# Side-chain swaps in a nanobody against a streptococcal GyrI-like protein

The target was a GyrI-like domain-containing protein from Streptococcus.

Target sequence: MDLQELYYLYTMKTNNFRDPQLPKKFEELWEKAAGLFQLEEPIYAIYHDYESDYKGDYAVSIALERPLDGAKSLTVPKQDYAIFPTTREEIPQTWQEIWHLEETGQLNRLYQLDFEKYESDGKVSIYIGVK

Starting nanobody, numbered sequentially: QVQLQESGGGLVQAGGSLRLSCAKSGRTSSIFVMGWFRQAPGKEREFVAAIRSYRGITNYADSVKGRFTILRDKGMNTAYLQMNSLEPEDTAVYYCAADRNFFVNTGDAEFWGQGTQVTVSS

Predicted starting complex, target first:
């Protein structure tokens, strides 16, 4: 993977199991980012600043490959990624499978940077950093 | 038990097309993803394309997007890689791969073919 830098906005923090506002926070995140999907370039939902594993707190941000005013920059870790092709409607199921694989020892996650890559043609894949 | 056999490699002029095929031996339906990796001389093996068994969802390396198309039959017994607008940089040994769970971008998969040479001349 040749991706080296991402430029991100709209950072929010949440927890999959302890945050009753999680659905609303994600709704608001994507509302803020709605205008970015009119660009003909990949959009990323990046998962970062993990407290621990998928049961802990984490941050989500929306990112692009190019600089934007007001965006922070992030160097993409030089790590291997497990690749999960998916669709927008299947994203929740894909995350459930990812968690299942890690709980059964079949996926060894680094918990540094993970992301959903939304292509301009509508394709989506989840990339999980692995040891 | 799962065996993969590639075919369709060869020599082609820049701008040309080739179609690779990969036949899977066995009756198991446990394969989640099939796909292609490639290794150019002196380089590490790299991910090219993947297709899921369920719904045929695809993923492509950025270097081949818009030029290559991965296809498969309904039973996941055969995968194909249609390669169009070939460039000299596409010259490599192409390996079919399959996995019960996922691919890693650096070429980690459970099952591998023997490879087929693709050579793109200028």
């Amino acid at each position: 993977m040749d991706l080296q830098e991402l430029y991100y906005l709209y950072t929010m923090k949440t927890n999959n199991f302890r945050d009753p506002q999680l659905p609303k926070k994600f709704e608001e995140l994507w509302e803020k980012a709605a205008g970015l999907f009119q660009l003909e370039e990949p959009i990323y939902a990046i998962y970062h600043d993990y407290e621990s594993d998928y049961k802990g707190d984490y941050a989500v941000s929306i990112a692009l490959e190019r600089p934007l005013d007001g965006a922070k920059s992030l160097t993409v870790p030089k790590q291997d990624y497990a690749i999960f092709p998916t669709t927008r409607e299947e994203i929740p199921q894909t995350w459930q499978e990812i968690w299942h694989l890690e709980e059964t020892g079949q996926l060894n996650r680094l918990y540094q940077l993970d992301f959903e890559k939304y292509e301009s043609d509508g394709k989506v894949s989840i990339y999980i950093g692995v040891k | 038990q799962v065996q993969l056999q590639e075919s369709g490699g060869g020599l082609v002029q820049a701008g040309g097309s080739l179609r690779l095929s990969c036949a899977k031996s066995g009756r198991t339906s446990s394969i989640f993803v099939m796909g292609w990796f490639r290794q150019a001389p002196g380089k590490e093996r790299e991910f090219v394309a993947a297709i899921r068994s369920y719904r045929g969802i695809t993923n492509y390396a950025d270097s081949v997007k818009g030029r290559f198309t991965i296809l498969r039959d309904k039973g996941m017994n055969t995968a194909y890689l249609q390669m169009n607008s070939l460039e000299p940089e596409d010259t490599a040994v192409y390996y079919c791969a399959a996995d019960r769970n996922f691919f890693v971008n650096t070429g980690d998969a459970e099952f591998w073919g023997q490879g087929t040479q693709v050579t793109v001349s200028s």

All structures and changes in binding came from computation, and none was measured.

## Phe102 to Tyr

With Phe102 swapped to Tyr, predicted binding was better. This CDR3 ring lay against the target's Ala82, Phe84, Leu101 and Leu107. Tyrosine kept that hydrophobic packing and added a hydrogen bond to the backbone of target Gln106, which probably explained the gain. The mutant became the template, the best design so far and the basis for further swaps.

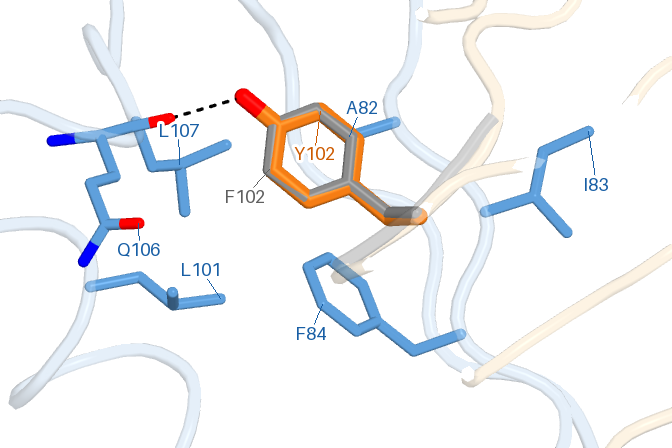
Phe102 to Tyr near target Phe84, Leu101 and Gln106, with the old side chain gray, the new one orange and target residues blue. Here and below, any dashes link polar atoms that lie close in one sampled model; only those that persist from model to model count as bonds in the text.

## Phe103 to Val, Asn105 to Leu and Thr106 to His

Predicted affinity fell far below the template's, and the mutant could not be placed reliably. In the template, CDR3 residues 103 and 105 made backbone hydrogen bonds with target Ile83 and Tyr81, while Thr106 bonded to target Asp80. Any of the swaps might have disturbed this pairing along the target's strand.

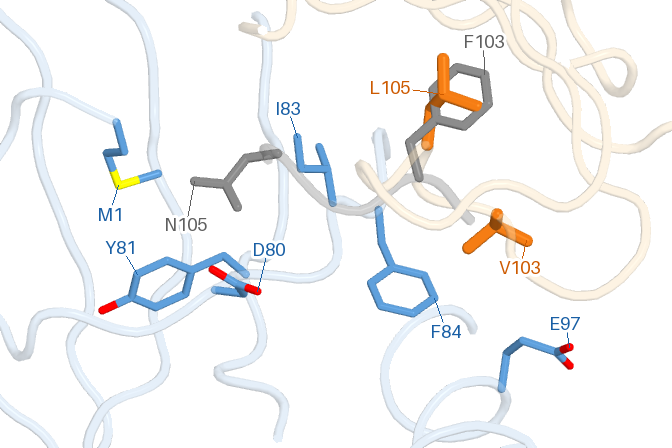
Asn105 to Leu and Phe103 to Val, overlaid on the template's pose near target Asp80, Tyr81 and Ile83.

## Asn59 to Val

Asn59 to Val appeared highly detrimental to modelled binding, and no dependable complex emerged. In CDR2, the asparagine had touched target Pro85 and hydrogen-bonded to target Ser125 and Tyr127. Valine cannot make those side-chain bonds, a loss that may have mattered in this template.

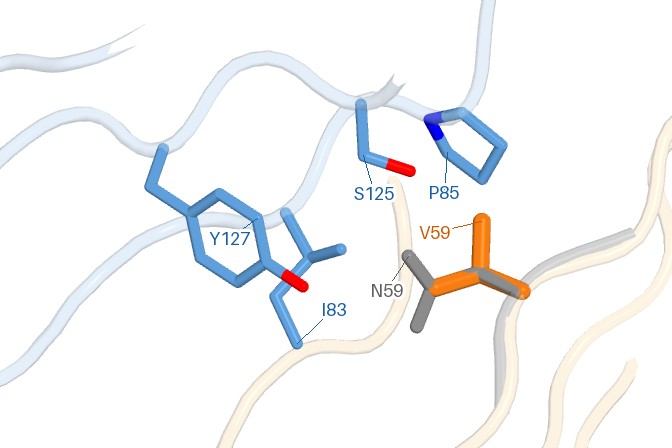
Asn59 to Val, overlaid on the template's pose near target Pro85, Ser125 and Tyr127.

## Phe103 to Leu

Under Phe103 to Leu, predicted binding was essentially unaffected. Both residues met target Ile83 through a backbone hydrogen bond, so the aromatic ring seemed dispensable. The template kept Phe103.

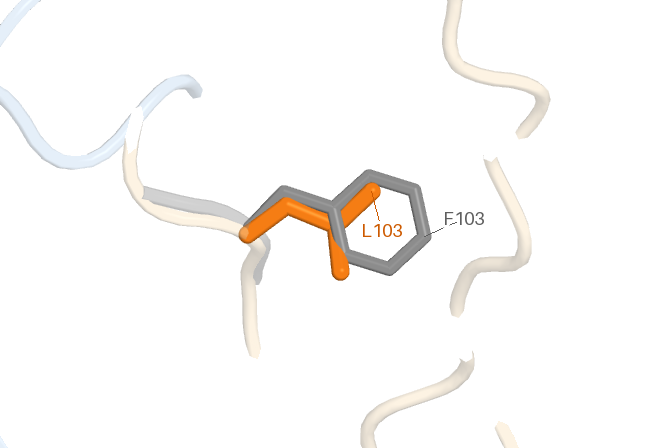
Phe103 to Leu, with no target residue near enough to be drawn.

## Asn105 to Trp

Computed affinity declined steeply with Trp105, leaving the binding mode uncertain. Asn105 had rested against target Tyr81 and Ile83 and bonded to the Tyr81 backbone. A bulky indole may have been hard to fit where the two backbones ran so close.

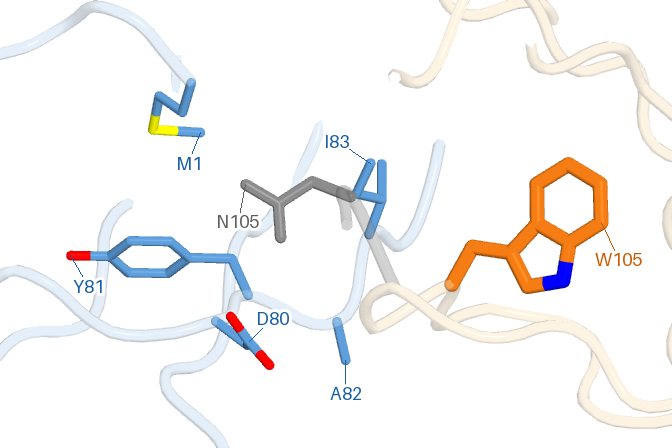
Asn105 to Trp, overlaid on the template's pose near target Tyr81 and Ile83.

## Tyr102 to Thr

Tyr102 to Thr looked very damaging to predicted binding, with no trustworthy pose. Threonine was probably too short to cover the target's hydrophobic patch around Phe84 and Leu101, or to reach the Gln106 backbone.

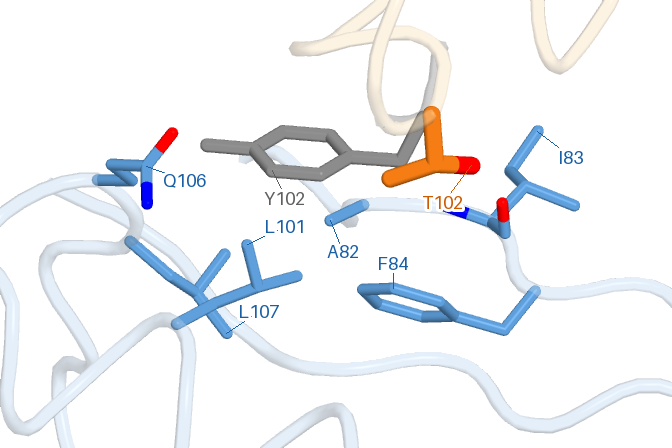
Tyr102 to Thr, overlaid on the template's pose near target Phe84, Leu101 and Gln106.

## Tyr102 to Trp

With Trp102, binding was predicted to be far worse, and the placement was again unreliable. Tryptophan is aromatic but wider than tyrosine and lacks its hydroxyl. The target's patch apparently suited a single six-membered ring.

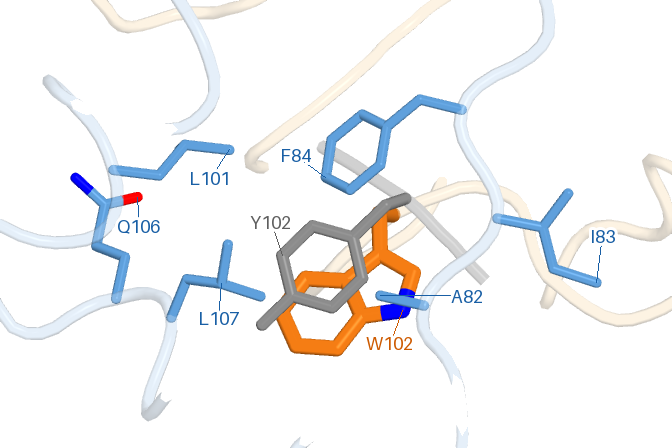
Tyr102 to Trp near target Ala82, Phe84, Leu101 and Leu107.

## Asn59 to Val, Phe103 to Leu and Asn105 to Glu

Predicted affinity improved over the template, and all three swaps were carried forward. Val59 gave up the bonds to target Ser125 and Tyr127 but lay against Ile83 as well as Pro85. Leu103 and Glu105 preserved the backbone pairing, and Glu105 reached target Met1, although it sat near the like-charged Asp80. The binder's Val104 also gained contact with target Ala82, and its Thr106 a backbone hydrogen bond to Asp80.

Val59 alone had fared very badly and Leu103 alone had been neutral, so the effects seemed to depend on one another. Glu105 was never tested alone, and no single swap could be credited.

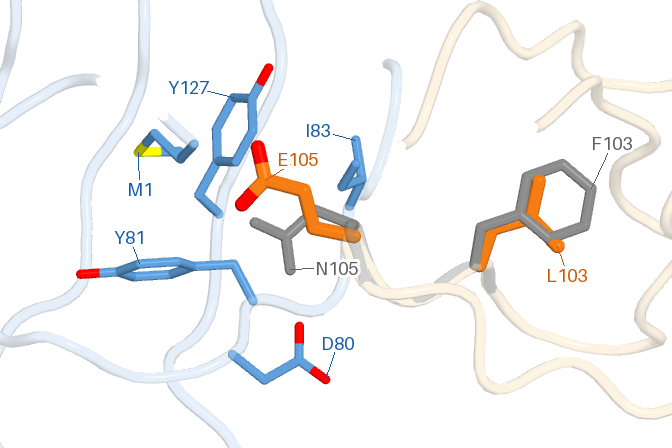
Asn105 to Glu and Phe103 to Leu near target Met1, Asp80, Tyr81 and Ile83.

## Arg52 to Ala, Tyr54 to His and Glu105 to Gln

Together these swaps appeared strongly detrimental to computed binding, and no convincing complex formed. Arg52, in CDR2, had made a salt bridge with target Glu90 and both touched Pro85 and bonded to its backbone. Tyr54 had only grazed Glu90, and Gln105 resembled the glutamate in shape. Losing the arginine was the likeliest cause, though it was not isolated.

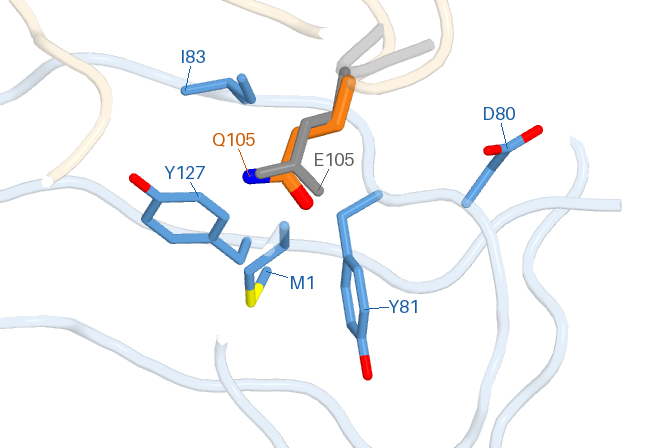
Glu105 to Gln near target Met1, Asp80, Tyr81 and Ile83.

## Arg55 to His, Asn101 to Arg and Val104 to Met

Under these swaps, predicted binding was much worse and the pose doubtful. Arg55 in CDR2 had paired with target Glu90. In CDR3, Asn101 had touched target Leu101 and bonded to Gln106, and Val104 had rested on target Asp80 and Ala82. Lost charge and longer side chains could both have contributed.

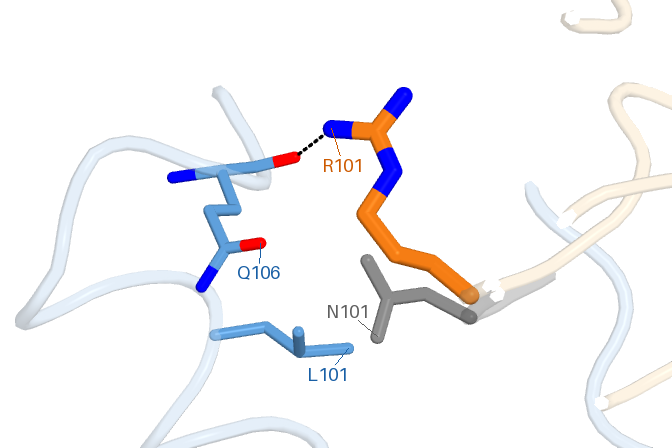
Asn101 to Arg near target Leu101 and Gln106.

## Ile57 to Asn

Modelled affinity declined from the template's with Asn57. The CDR2 isoleucine had spanned target Pro85, Thr86 and Thr87. Asparagine added a bond to the Thr86 backbone but lost Thr87. The binder's Arg52 also switched its salt bridge from target Glu90 to Glu97, and its Lys65 gained packing against target Glu119. The new contacts apparently did not repay those lost.

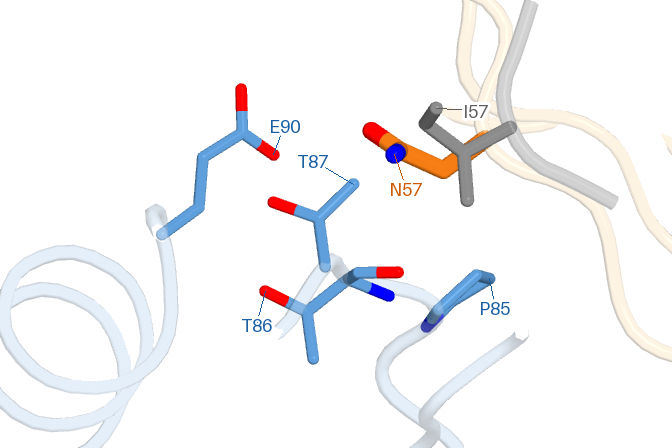
Ile57 to Asn near target Pro85, Thr86, Thr87 and Glu90.

## Val59 to Thr, Tyr102 to Lys and Leu103 to Ser

This combination looked severely harmful to predicted binding, and its position on the target was unresolved. All three swaps added polarity at residues that had met the target's strand from Ala82 to Pro85. Replacing the Tyr102 ring with a charge beside hydrophobic residues was a plausible cause, but the effects could not be separated.

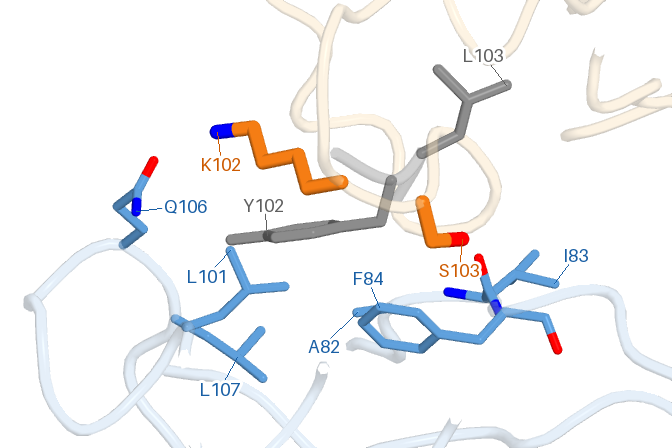
Tyr102 to Lys and Leu103 to Ser, overlaid on the template's pose near target Ile83, Phe84 and Leu101.

## Arg52 to Leu

With Leu52, binding was expected to be far weaker, and no credible pose was found. Leucine can supply neither the salt bridge to target Glu90 nor the side-chain bond to the Pro85 backbone, which suggested that the arginine's polar tip mattered.

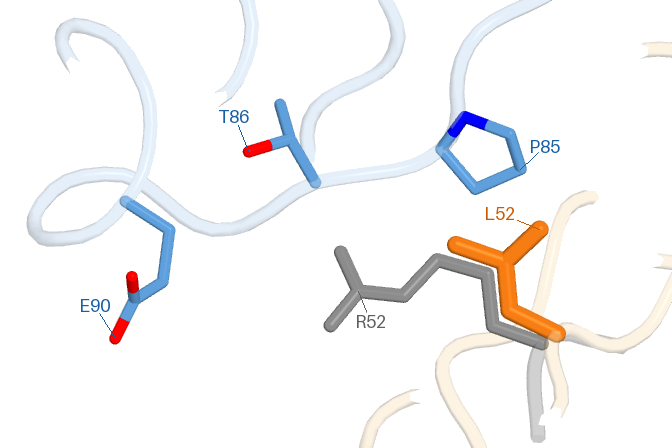
Arg52 to Leu near target Pro85, Thr86 and Glu90.

## Thr106 to Ser

Predicted affinity rose with Ser106, and this mutant became the template. Serine kept the hydrogen bonds to target Asp80 but no longer packed against it, while the binder's Glu105 gained a bond to the backbone of target Met1. Removing the methyl group may have let the loop settle more favorably.

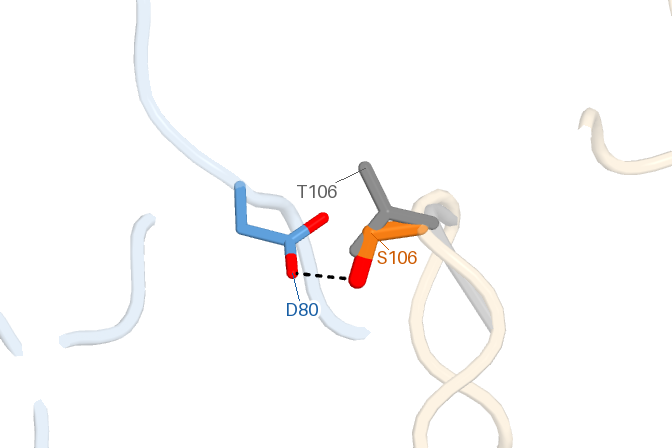
Thr106 to Ser beside target Asp80.

## Arg52 to Trp, Arg55 to Asn and Ser106 to His

These swaps appeared very unfavorable for computed binding, and the mutant had no well-defined placement. They removed both positive partners of target Glu90 and the small hydroxyl side chain beside Asp80. Either loss could have contributed.

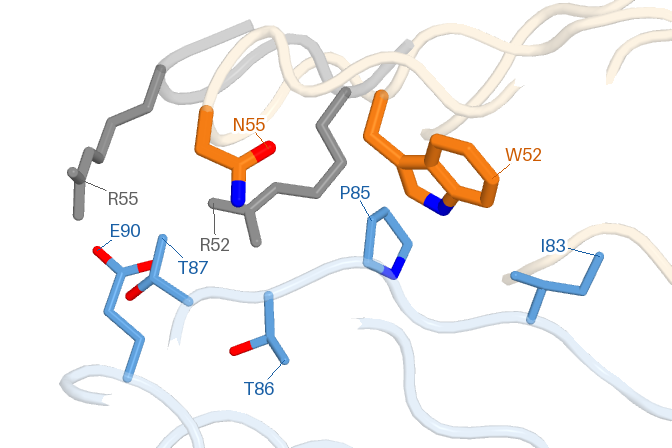
Arg52 to Trp and Arg55 to Asn near target Pro85, Thr87 and Glu90.

## Arg55 to Ser

Under Arg55 to Ser, predicted binding was far worse. The salt bridge to target Glu90 disappeared, and serine found no lasting contact. The binder's Glu105 also lost its bond to target Met1. Arg52 alone seemed insufficient as a partner for Glu90.

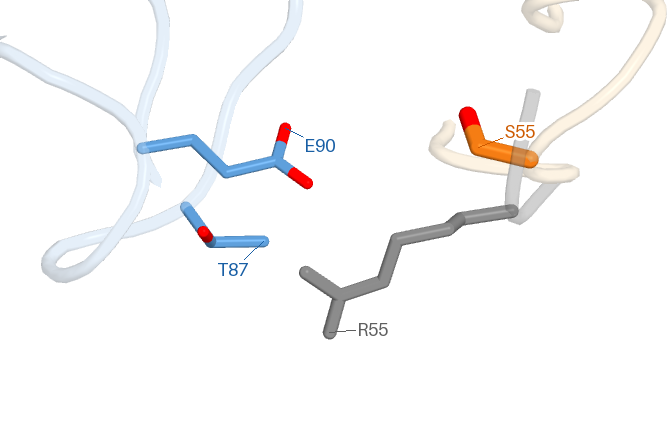
Arg55 to Ser near target Thr87 and Glu90.

## Arg52 to Met

Computed affinity fell below the template's with Met52. Methionine still touched target Pro85 but lost the bond to its backbone and the Glu90 salt bridge, and the bond from binder Glu105 to target Met1 also went. The decline was smaller than with leucine, perhaps because an unbranched chain better mimicked arginine's stem.

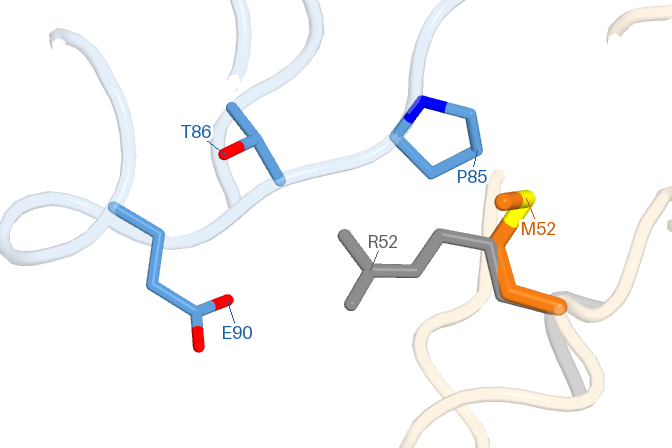
Arg52 to Met near target Pro85, Thr86 and Glu90.

## The final template and the target's preferences

The best design carried Asn59 to Val, Phe102 to Tyr, Phe103 to Leu, Asn105 to Glu and Thr106 to Ser. It was predicted to bind far better than the starting nanobody, with a confidently modelled interface.

Final sequence: QVQLQESGGGLVQAGGSLRLSCAKSGRTSSIFVMGWFRQAPGKEREFVAAIRSYRGITVYADSVKGRFTILRDKGMNTAYLQMNSLEPEDTAVYYCAADRNYLVESGDAEFWGQGTQVTVSS

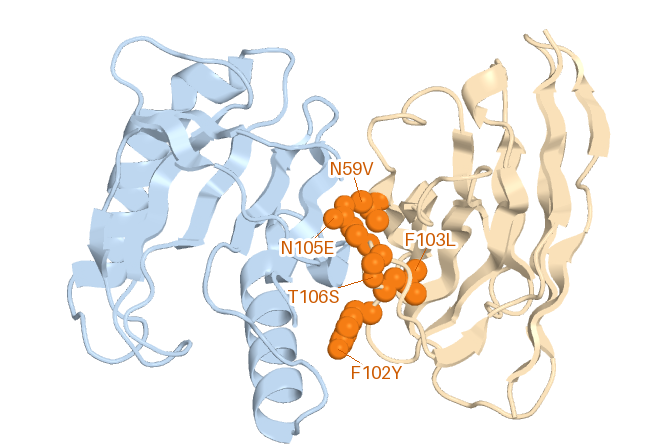
The final complex, with the target pale blue, the binder pale orange and side chains that differ from the start as orange spheres.

The predictions favored a CDR3 paired through the backbones of residues 103 and 105 with target Ile83 and Tyr81. Tyrosine suited position 102, covering the hydrophobic patch and bonding to target Gln106, and a small hydroxyl side chain suited 106, beside target Asp80. Position 103 accepted Phe or Leu.

In CDR2, they favored arginines at both 52 and 55, facing target Glu90, and hydrophobic Ile57 over target Pro85 to Thr87. Val59 was favored only in company with Leu103 and Glu105. The framework's contacts, including Phe47 on target Ile83 and salt bridges from Asp62 and Lys65 to target Lys117 and Glu119, were never tested by swaps.

The predictions argued against removing either arginine, putting Asn at 57, Thr or Trp at 102 or Trp at 105, and judging a combination from its single swaps alone.